# Substitutions in a nanobody against a PepSY propeptide domain

## The site and the starting design

Gln56 gave this site much of its character: a polar side chain on a helix whose neighbours, Ile57, Leu59 and Ala60, were hydrophobic. The target was the PepSY propeptide domain of an M4 peptidase from *Rhizobium*. Beyond the helix, the chain ran through Val62 and Ala63 to Gly64, while charged residues, among them Lys49, Arg90 and Asp102, lay around the edge.

Target sequence: MMIAGSTLTLLLMVAAHSPASADADNRPRHEQDMERQRIRDDVERGVTKSLATLRQIVLARVAGQIVSTKPDREDDRLIYEFRILRDDNRMIEVEVDAASGDILEIENE

The binder was a nanobody, a single antibody domain that contacts its target mainly through three loops, CDR1 to CDR3. Its residues are numbered sequentially along the chain shown.

Starting binder sequence: QVQLVESGGGLVQAGGSLRLSCAASGFTFSSNSFAWYRQAPGKEREWVAAILIDGGETKYADSVKGRFTISRDNAKNTVYLQMNSLKPEDTAVYYCYVHVKGSYWGQGTQVTVSA

The predicted pose of the binder on its target:
Amino acid sequence: MMIAGSTLTLLLMVAAHSPASADADNRPRHEQDMERQRIRDDVERGVTKSLATLRQIVLARVAGQIVSTKPDREDDRLIYEFRILRDDNRMIEVEVDAASGDILEIENE
Amino acid sequence: QVQLVESGGGLVQAGGSLRLSCAASGFTFSSNSFAWYRQAPGKEREWVAAILIDGGETKYADSVKGRFTISRDNAKNTVYLQMNSLKPEDTAVYYCYVHVKGSYWGQGTQVTVSA
Repeated sequence: MMIAGSTLTLLLMVAAHSPASADADNRPRHEQDMERQRIRDDVERGVTKSLATLRQIVLARVAGQIVSTKPDREDDRLIYEFRILRDDNRMIEVEVDAASGDILEIENE
Repeated sequence: QVQLVESGGGLVQAGGSLRLSCAASGFTFSSNSFAWYRQAPGKEREWVAAILIDGGETKYADSVKGRFTISRDNAKNTVYLQMNSLKPEDTAVYYCYVHVKGSYWGQGTQVTVSA
């Protein structure tokens, strides 16, 4: 099934019930829809890197398993916050600039 | 089975060069980013360099920037770390790393830099 391969990641992001953004996303539904569309448009235009690419960048820098992903917009700058569970059960938070792929911060939780 | 096998380590004098290789098998090589890590005695394993899937972009730890170069050869399923201007502080076991539905590490290859 085509969906199980590449879109499994998309289904997790698009799991239409917004579970990945449940933490602290109190914006009206319309604003959430507009932000999701902006993110898609920016990736298509090459303004930002795809989430699949950003996950690869993060995991190449901090080995482990990504347990949450949260987009955050600061002054029109899209930042992704990844939480990564390492083999030693430490939780690491990594912030990544979506346009450049630069790692902005790495913090122990 | 995902497998990474490092080679090319050895003993070298400060200022010298070594090239490490990481032969990969058991997964689609060209669809993955790779990293090199190192671990010196009594220290935690530290990230050294990465080569990304997106355009083959490379990233380096500040301590090796300008001296080390990571590269890949998709035809040979191999990742390289060219290490130039080696310092005693570079002495460590060097590990290749990939994430393919889980973390995979090579067995490591020893690099020893004598003063």

In the starting model, the binder's Ser33 hydrogen-bonded to Gln56 through both backbone and side chain. Binder residues Ala35 and Leu52 lay against Ala60 and Ile57, and His99 covered Leu59. The side chains of Tyr97, His99 and Ser103 all reached the backbone of Gly64. At the edge, the binder's Glu44 paired with Arg90, Asp54 and Glu57 with Lys49, and Lys59 with Asp102.

Every structure and every outcome described here was computed, not measured, so experiments might disagree.

## S33D, F34L and S103A

S33D and F34L changed neighbours in CDR1, and S103A changed CDR3. Together they were predicted to leave the binder a much weaker one, and the starting design remained the running best. Ser33 had bonded to Gln56, Phe34 had only grazed Ala60, and Ser103 had bonded to the Gly64 backbone; the model found no dependable placement for their replacements. S103A removed the hydroxyl that made the Gly64 bond, which may have contributed, but the three effects could not be separated.

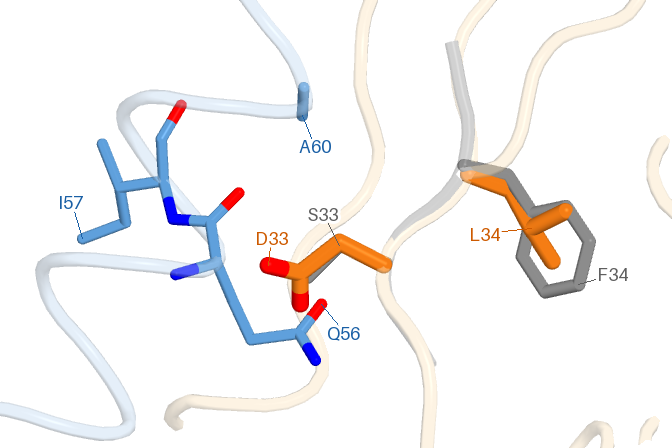
S33D and F34L near the target's Gln56, Ile57 and Ala60, with the variant laid onto the earlier pose; old side chains are gray, new ones orange and target residues blue. Here and below, any dashes link polar atoms that lie close in one sampled model; the text follows the consensus of the predictions, so the two can differ.

## F34W and L52I

F34W enlarged an aromatic residue in CDR1, and L52I exchanged one aliphatic side chain for another in CDR2. The pair: a worse binder, by prediction, and it was not carried forward. Phe34 had made only slight contact with Ala60, whereas Leu52 had rested on Ile57. Neither new contact could be read, because the modelled pose was uncertain. The bulk of tryptophan beside small Ala60 was a possible cause, though the pairing left this open.

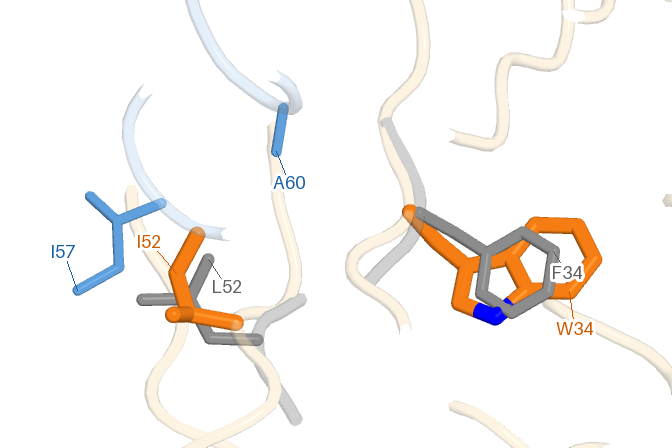
L52I and F34W beside the target's Ile57 and Ala60, with the variant laid onto the earlier design's pose.

## H99N

H99N replaced a CDR3 histidine with the smaller, uncharged asparagine. For binding to the target, this substitution was predicted to be beneficial, and the variant became the running best. His99 had covered Leu59 while its side chain hydrogen-bonded to the backbone of Gly64, and Asn99 did both as well. The listed contacts therefore did not explain the gain; they showed only that asparagine could fill the same role.

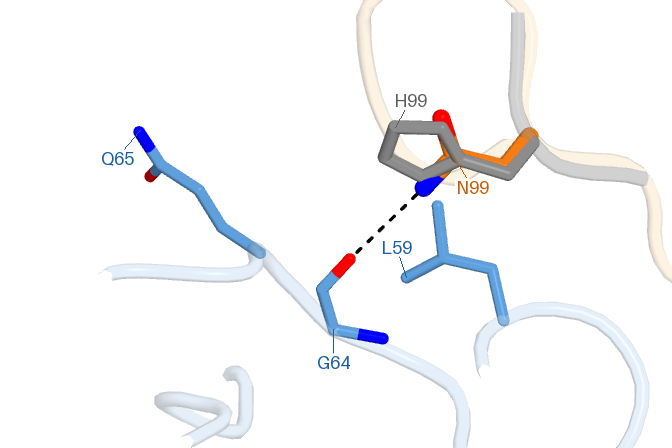
H99N in CDR3, with the target's Leu59, Gly64 and Gln65.

## A35N

A35N placed a larger, polar side chain in CDR1 where alanine had lain against the target's Ala60. The substitution was predicted to leave the binder a much weaker one, and the running best was kept. No reliable pose emerged, so the new contacts of Asn35 were unknown. Since this was the only change, the loss could be assigned to it. The likely reason was that a contact between two small, nonpolar side chains had little room for a bulkier amide.

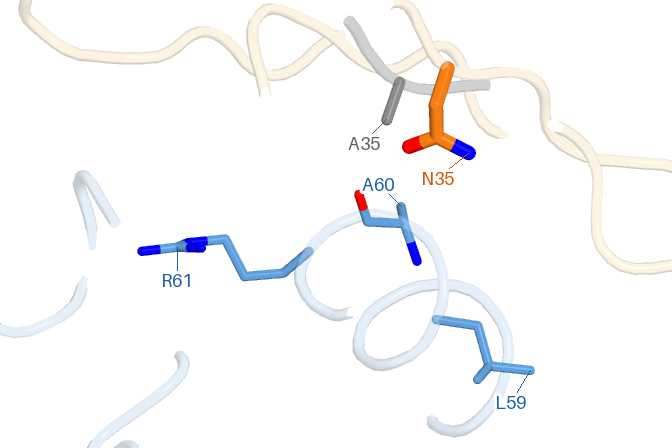
A35N in CDR1, with the target's Leu59, Ala60 and Arg61.

## A35L and Y97F

A35L enlarged the same CDR1 position with a hydrophobic side chain, while Y97F removed the hydroxyl from a CDR3 tyrosine. The pair: a far worse binder, as modelled, and it was set aside. Ala35 had touched Ala60; Tyr97 had rested on Ala63 and hydrogen-bonded to the Gly64 backbone. Phenylalanine could not make that bond, and leucine was bulkier than alanine, so either change could have been responsible. The pose was too uncertain to decide between them.

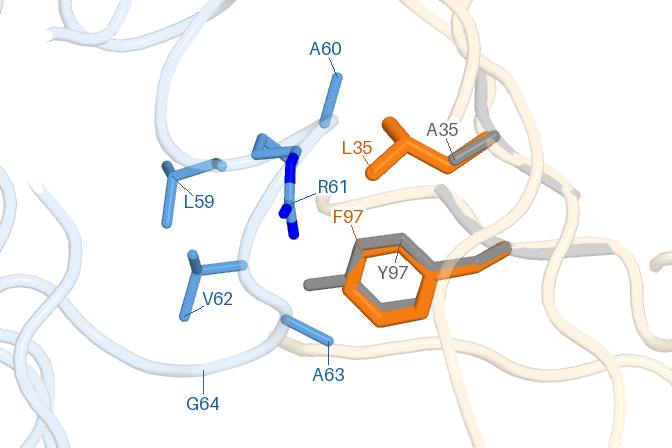
Y97F and A35L near the target residues from Leu59 to Gly64, with the variant laid onto the earlier design's pose.

## S33G and L52G

S33G and L52G stripped the side chains from one position in CDR1 and one in CDR2. For binding to the target, the pair was predicted to be strongly detrimental, and the running best stood. Ser33 had used its side chain as well as its backbone to bond with Gln56, and Leu52 had covered Ile57. Glycine could supply neither the side-chain bond nor the hydrophobic cover, which probably accounted for the loss, although the share of each was unresolved.

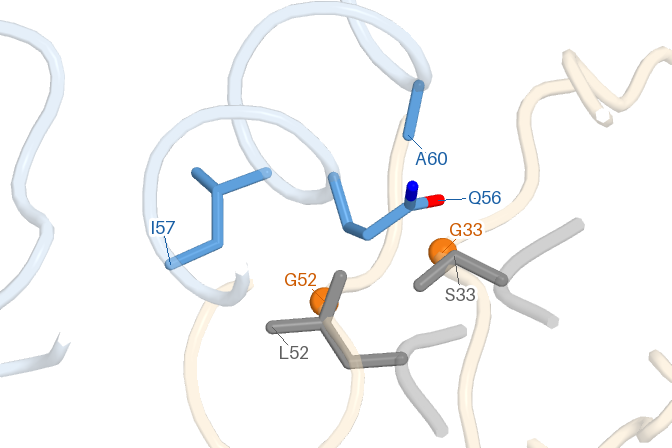
S33G and L52G, with the target's Gln56, Ile57 and Ala60.

## A50I, L52Y and N99L

A50I and L52Y put larger side chains into CDR2, and N99L put a hydrophobic one into CDR3. The three were predicted to leave the binder a much weaker one, and none was retained. Ala50 had lain against Ala60, Leu52 against Ile57, and Asn99 against Leu59 while bonding to the Gly64 backbone. Leucine could not make that last bond with its side chain, a plausible part of the loss. No trustworthy pose was available to test the idea.

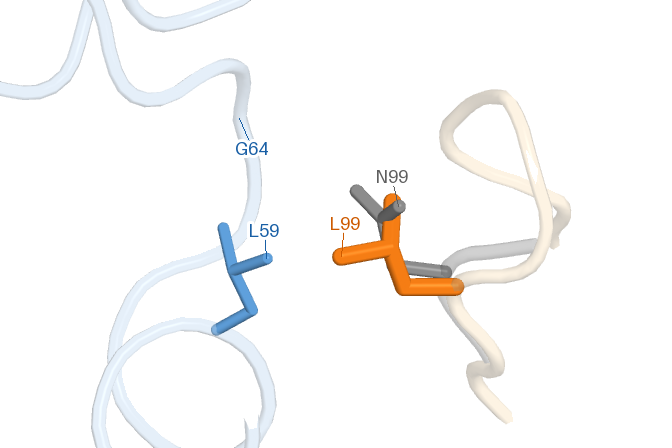
N99L in CDR3, with the target's Leu59 and Gly64 and the variant laid onto the earlier pose.

## S31P, N99D and S103E

S31P altered CDR1, while N99D and S103E introduced two negative charges into CDR3. The set: a far worse binder, according to the model, and the running best was unchanged. Ser31 had only skimmed Gln56, and Ser103 had lightly touched Ala63, Gly64 and Asp87; Asn99 had the firmer contacts, with Leu59 and Gly64. Glutamate near the target's own Asp87 would be expected to meet repulsion, but the uncertain pose left that as an inference.

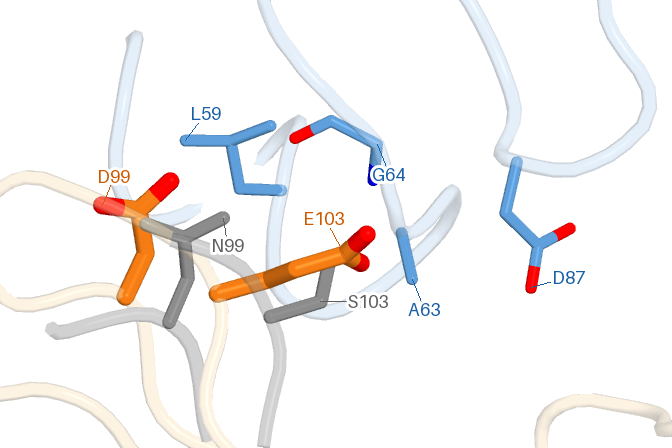
N99D and S103E in CDR3, with the target's Leu59, Ala63, Gly64 and Asp87.

## S31R, N99R and S103R

S31R, N99R and S103R placed long, positively charged side chains at the same three positions. For binding to the target, the set was predicted to be strongly detrimental, and it was discarded. The contacts being replaced were those just described, and the new ones could not be determined. A bulky charge at position 99, beside hydrophobic Leu59, was one possible difficulty. An attraction between Arg103 and Asp87 was conceivable, but evidently did not rescue the set.

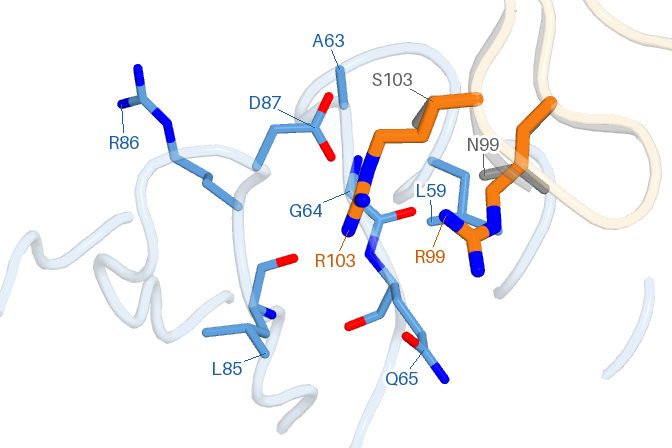
N99R and S103R near the target's Leu59, Gly64 and Asp87, with the variant laid onto the earlier design's pose.

## S33Y and I53V

S33Y put a large aromatic side chain in CDR1, and I53V trimmed an aliphatic one in CDR2. Together they were predicted to leave a weaker binder, so neither was adopted. Tyr33 covered Gln56, Leu59 and Ala60, but both of the hydrogen bonds Ser33 had made to Gln56 disappeared. Val53 merely brushed Gln56, where Ile53 had rested firmly. The binder's Tyr37 gained a bond to the Ala60 backbone. The added aromatic contact apparently did not repay what was lost.

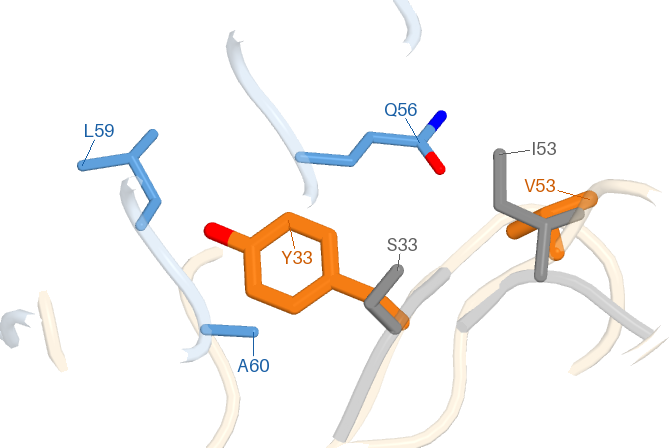
S33Y and I53V, with the target's Gln56, Leu59 and Ala60.

## I53P and Y97A

I53P changed the tip of CDR2, and Y97A cut a CDR3 tyrosine back to a methyl group. The pair: a worse binder, by prediction, and the running best was retained. Pro53 still lay on Gln56, as Ile53 had. Ala97 held no lasting contact, whereas Tyr97 had covered Ala63 and bonded to the Gly64 backbone. Tyr37 gained a bond to the Ala60 backbone. The missing tyrosine contacts were the likelier explanation, although proline's effect was not isolated.

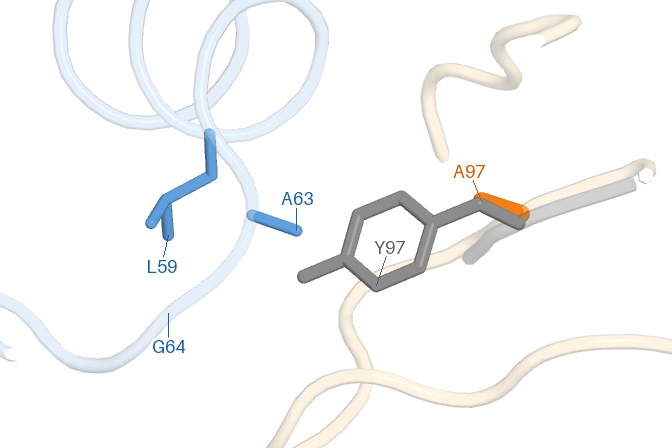
Y97A in CDR3, with the target's Leu59, Ala63 and Gly64.

## S31D, F34A and I53F

S31D and F34A changed CDR1, and I53F put an aromatic ring in CDR2. For binding to the target, the set was predicted to be neutral, and the running best was not replaced. Asp31 gained a backbone hydrogen bond to Gln56, Ala34 grazed Ala60 much as Phe34 had, and Phe53 still lay on Gln56. Nearby, Ser33 settled against Gln56 and Leu52 against Thr53. These small gains brought no predicted advantage, and the contacts did not show why.

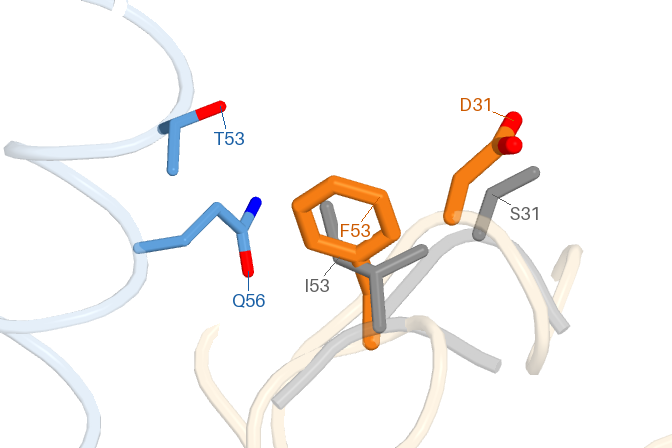
I53F and S31D, with the target's Thr53 and Gln56.

## S33T and L52I

S33T added a methyl group in CDR1 while keeping the hydroxyl, and L52I again reshaped the aliphatic side chain in CDR2. The pair was predicted to leave a stronger binder, and both substitutions entered the running best. Thr33 kept both hydrogen bonds to Gln56 and also lay against it; Ile52 stayed on Ile57. Tyr97 gained contact with Ala60 but lost its Gly64 bond, while the bond to the Ala60 backbone passed from Trp47 to Tyr37. Threonine's extra contact may have helped, but the pair was not separated.

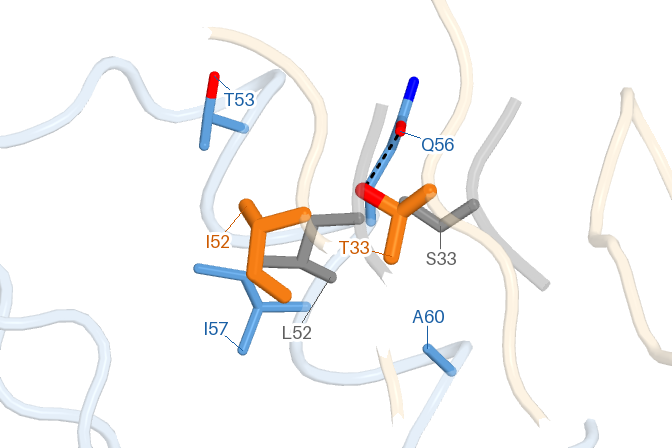
S33T and L52I, with the target's Thr53, Gln56, Ile57 and Ala60.

## V100L and S103K

V100L enlarged a CDR3 side chain that had no steady target contact, and S103K introduced a positive charge nearby. The pair: a far worse binder, as computed, and it was rejected. Lys103 did what its charge suggested, forming a salt bridge with Asp87 and lying against Ala63 and Gly64, where Ser103 had touched only lightly. Leu100, like Val100, made no steady contact. The contacts therefore did not explain the loss.

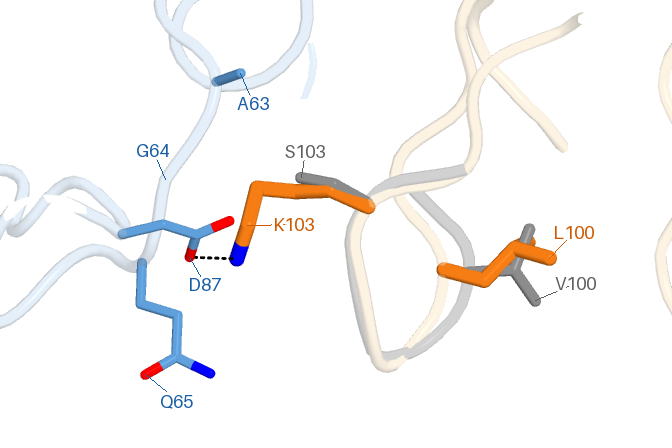
S103K and V100L near the target's Ala63, Gly64, Gln65 and Asp87, with the old binder laid onto the new pose.

## K59Q and S103K

K59Q removed a charge from CDR2, and S103K was tried again with this different partner. For binding to the target, the pair was predicted to be neutral, and the running best stayed in place. Gln59 exchanged the salt bridge of Lys59 with Asp102 for a side-chain hydrogen bond to the Gly101 backbone. Lys103 again paired with Asp87. One interaction gained for one altered may have left the balance level.

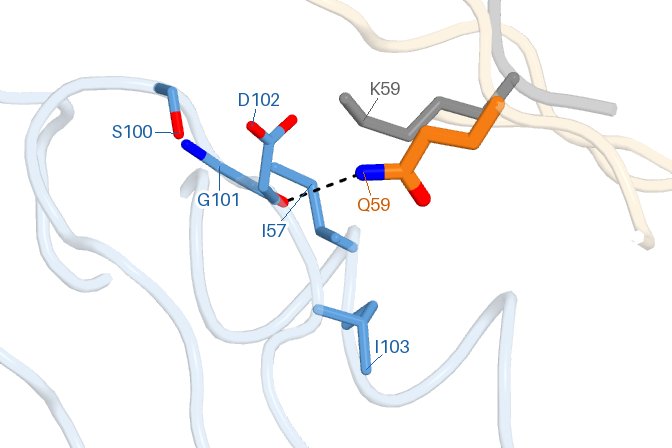
K59Q in CDR2, with the target's Ile57 and the loop from Ser100 to Ile103.

## I52V, I53L and K59R

I52V, I53L and K59R all fell in CDR2, and each kept the general character of the side chain it replaced. Together they were predicted to leave the binder a stronger one, and all three were carried forward. Val52 remained on Ile57, and Leu53 on Thr53 and Gln56. Arg59 gave up the salt bridge of Lys59 with Asp102 and hydrogen-bonded to the Ser100 backbone instead. The contacts did not show which substitution produced the gain.

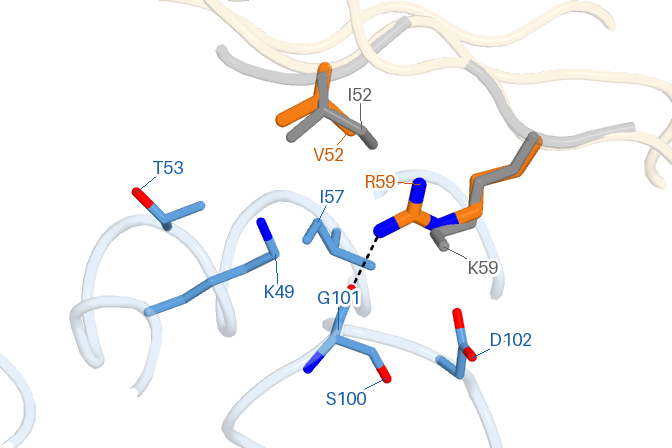
K59R and I52V, with the target's Lys49, Thr53, Ile57, Ser100, Gly101 and Asp102.

## The resulting design

The last running best was the overall best. It differed from the starting design by S33T, L52V, I53L, K59R and H99N, and was predicted to bind far better.

Final binder sequence: QVQLVESGGGLVQAGGSLRLSCAASGFTFSSNTFAWYRQAPGKEREWVAAIVLDGGETRYADSVKGRFTISRDNAKNTVYLQMNSLKPEDTAVYYCYVNVKGSYWGQGTQVTVSA

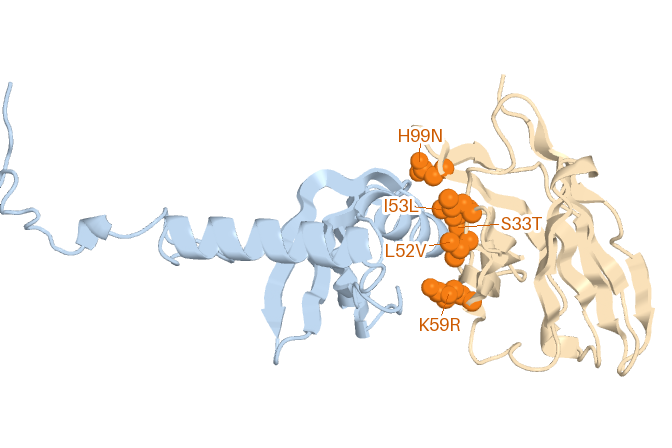
The whole final complex, with the target pale blue, the binder pale orange and the side chains that differ from the start shown as orange spheres.

## What this target wants from a binder

The predictions favored a small hydroxyl side chain at binder position 33, where serine or threonine bonded to the target's Gln56; aspartate, glycine and tyrosine appeared only in losing combinations. Position 35 favored alanine against Ala60. Asparagine failed there on its own, and leucine failed alongside Y97F.

Position 52 suited a compact aliphatic side chain over Ile57, whether leucine, isoleucine or valine, although isoleucine also appeared in one losing pair. Position 53 favored leucine or isoleucine on Thr53 and Gln56, with phenylalanine tolerated in one combination. Position 59 accepted lysine, glutamine or arginine, each finding a polar partner in the loop from Ser100 to Asp102.

In CDR3, tyrosine at position 97 was the favored cover for Ala63, and asparagine at 99 was the clearest single improvement, meeting both Leu59 and Gly64. Aspartate, arginine and leucine at 99 all belonged to losing sets. Lysine at 103 reached Asp87 without a predicted gain, so a new salt bridge was no guarantee of improvement.

The binder's Glu44 and Glu57, paired with Arg90 and Lys49, were never varied; keeping them was consistent with the model but untested. Overall, the predictions favored small, shape-conserving changes over the helix, and advised against bulk beside Ala60 or added negative charge near Asp87, the latter resting on a combined variant alone.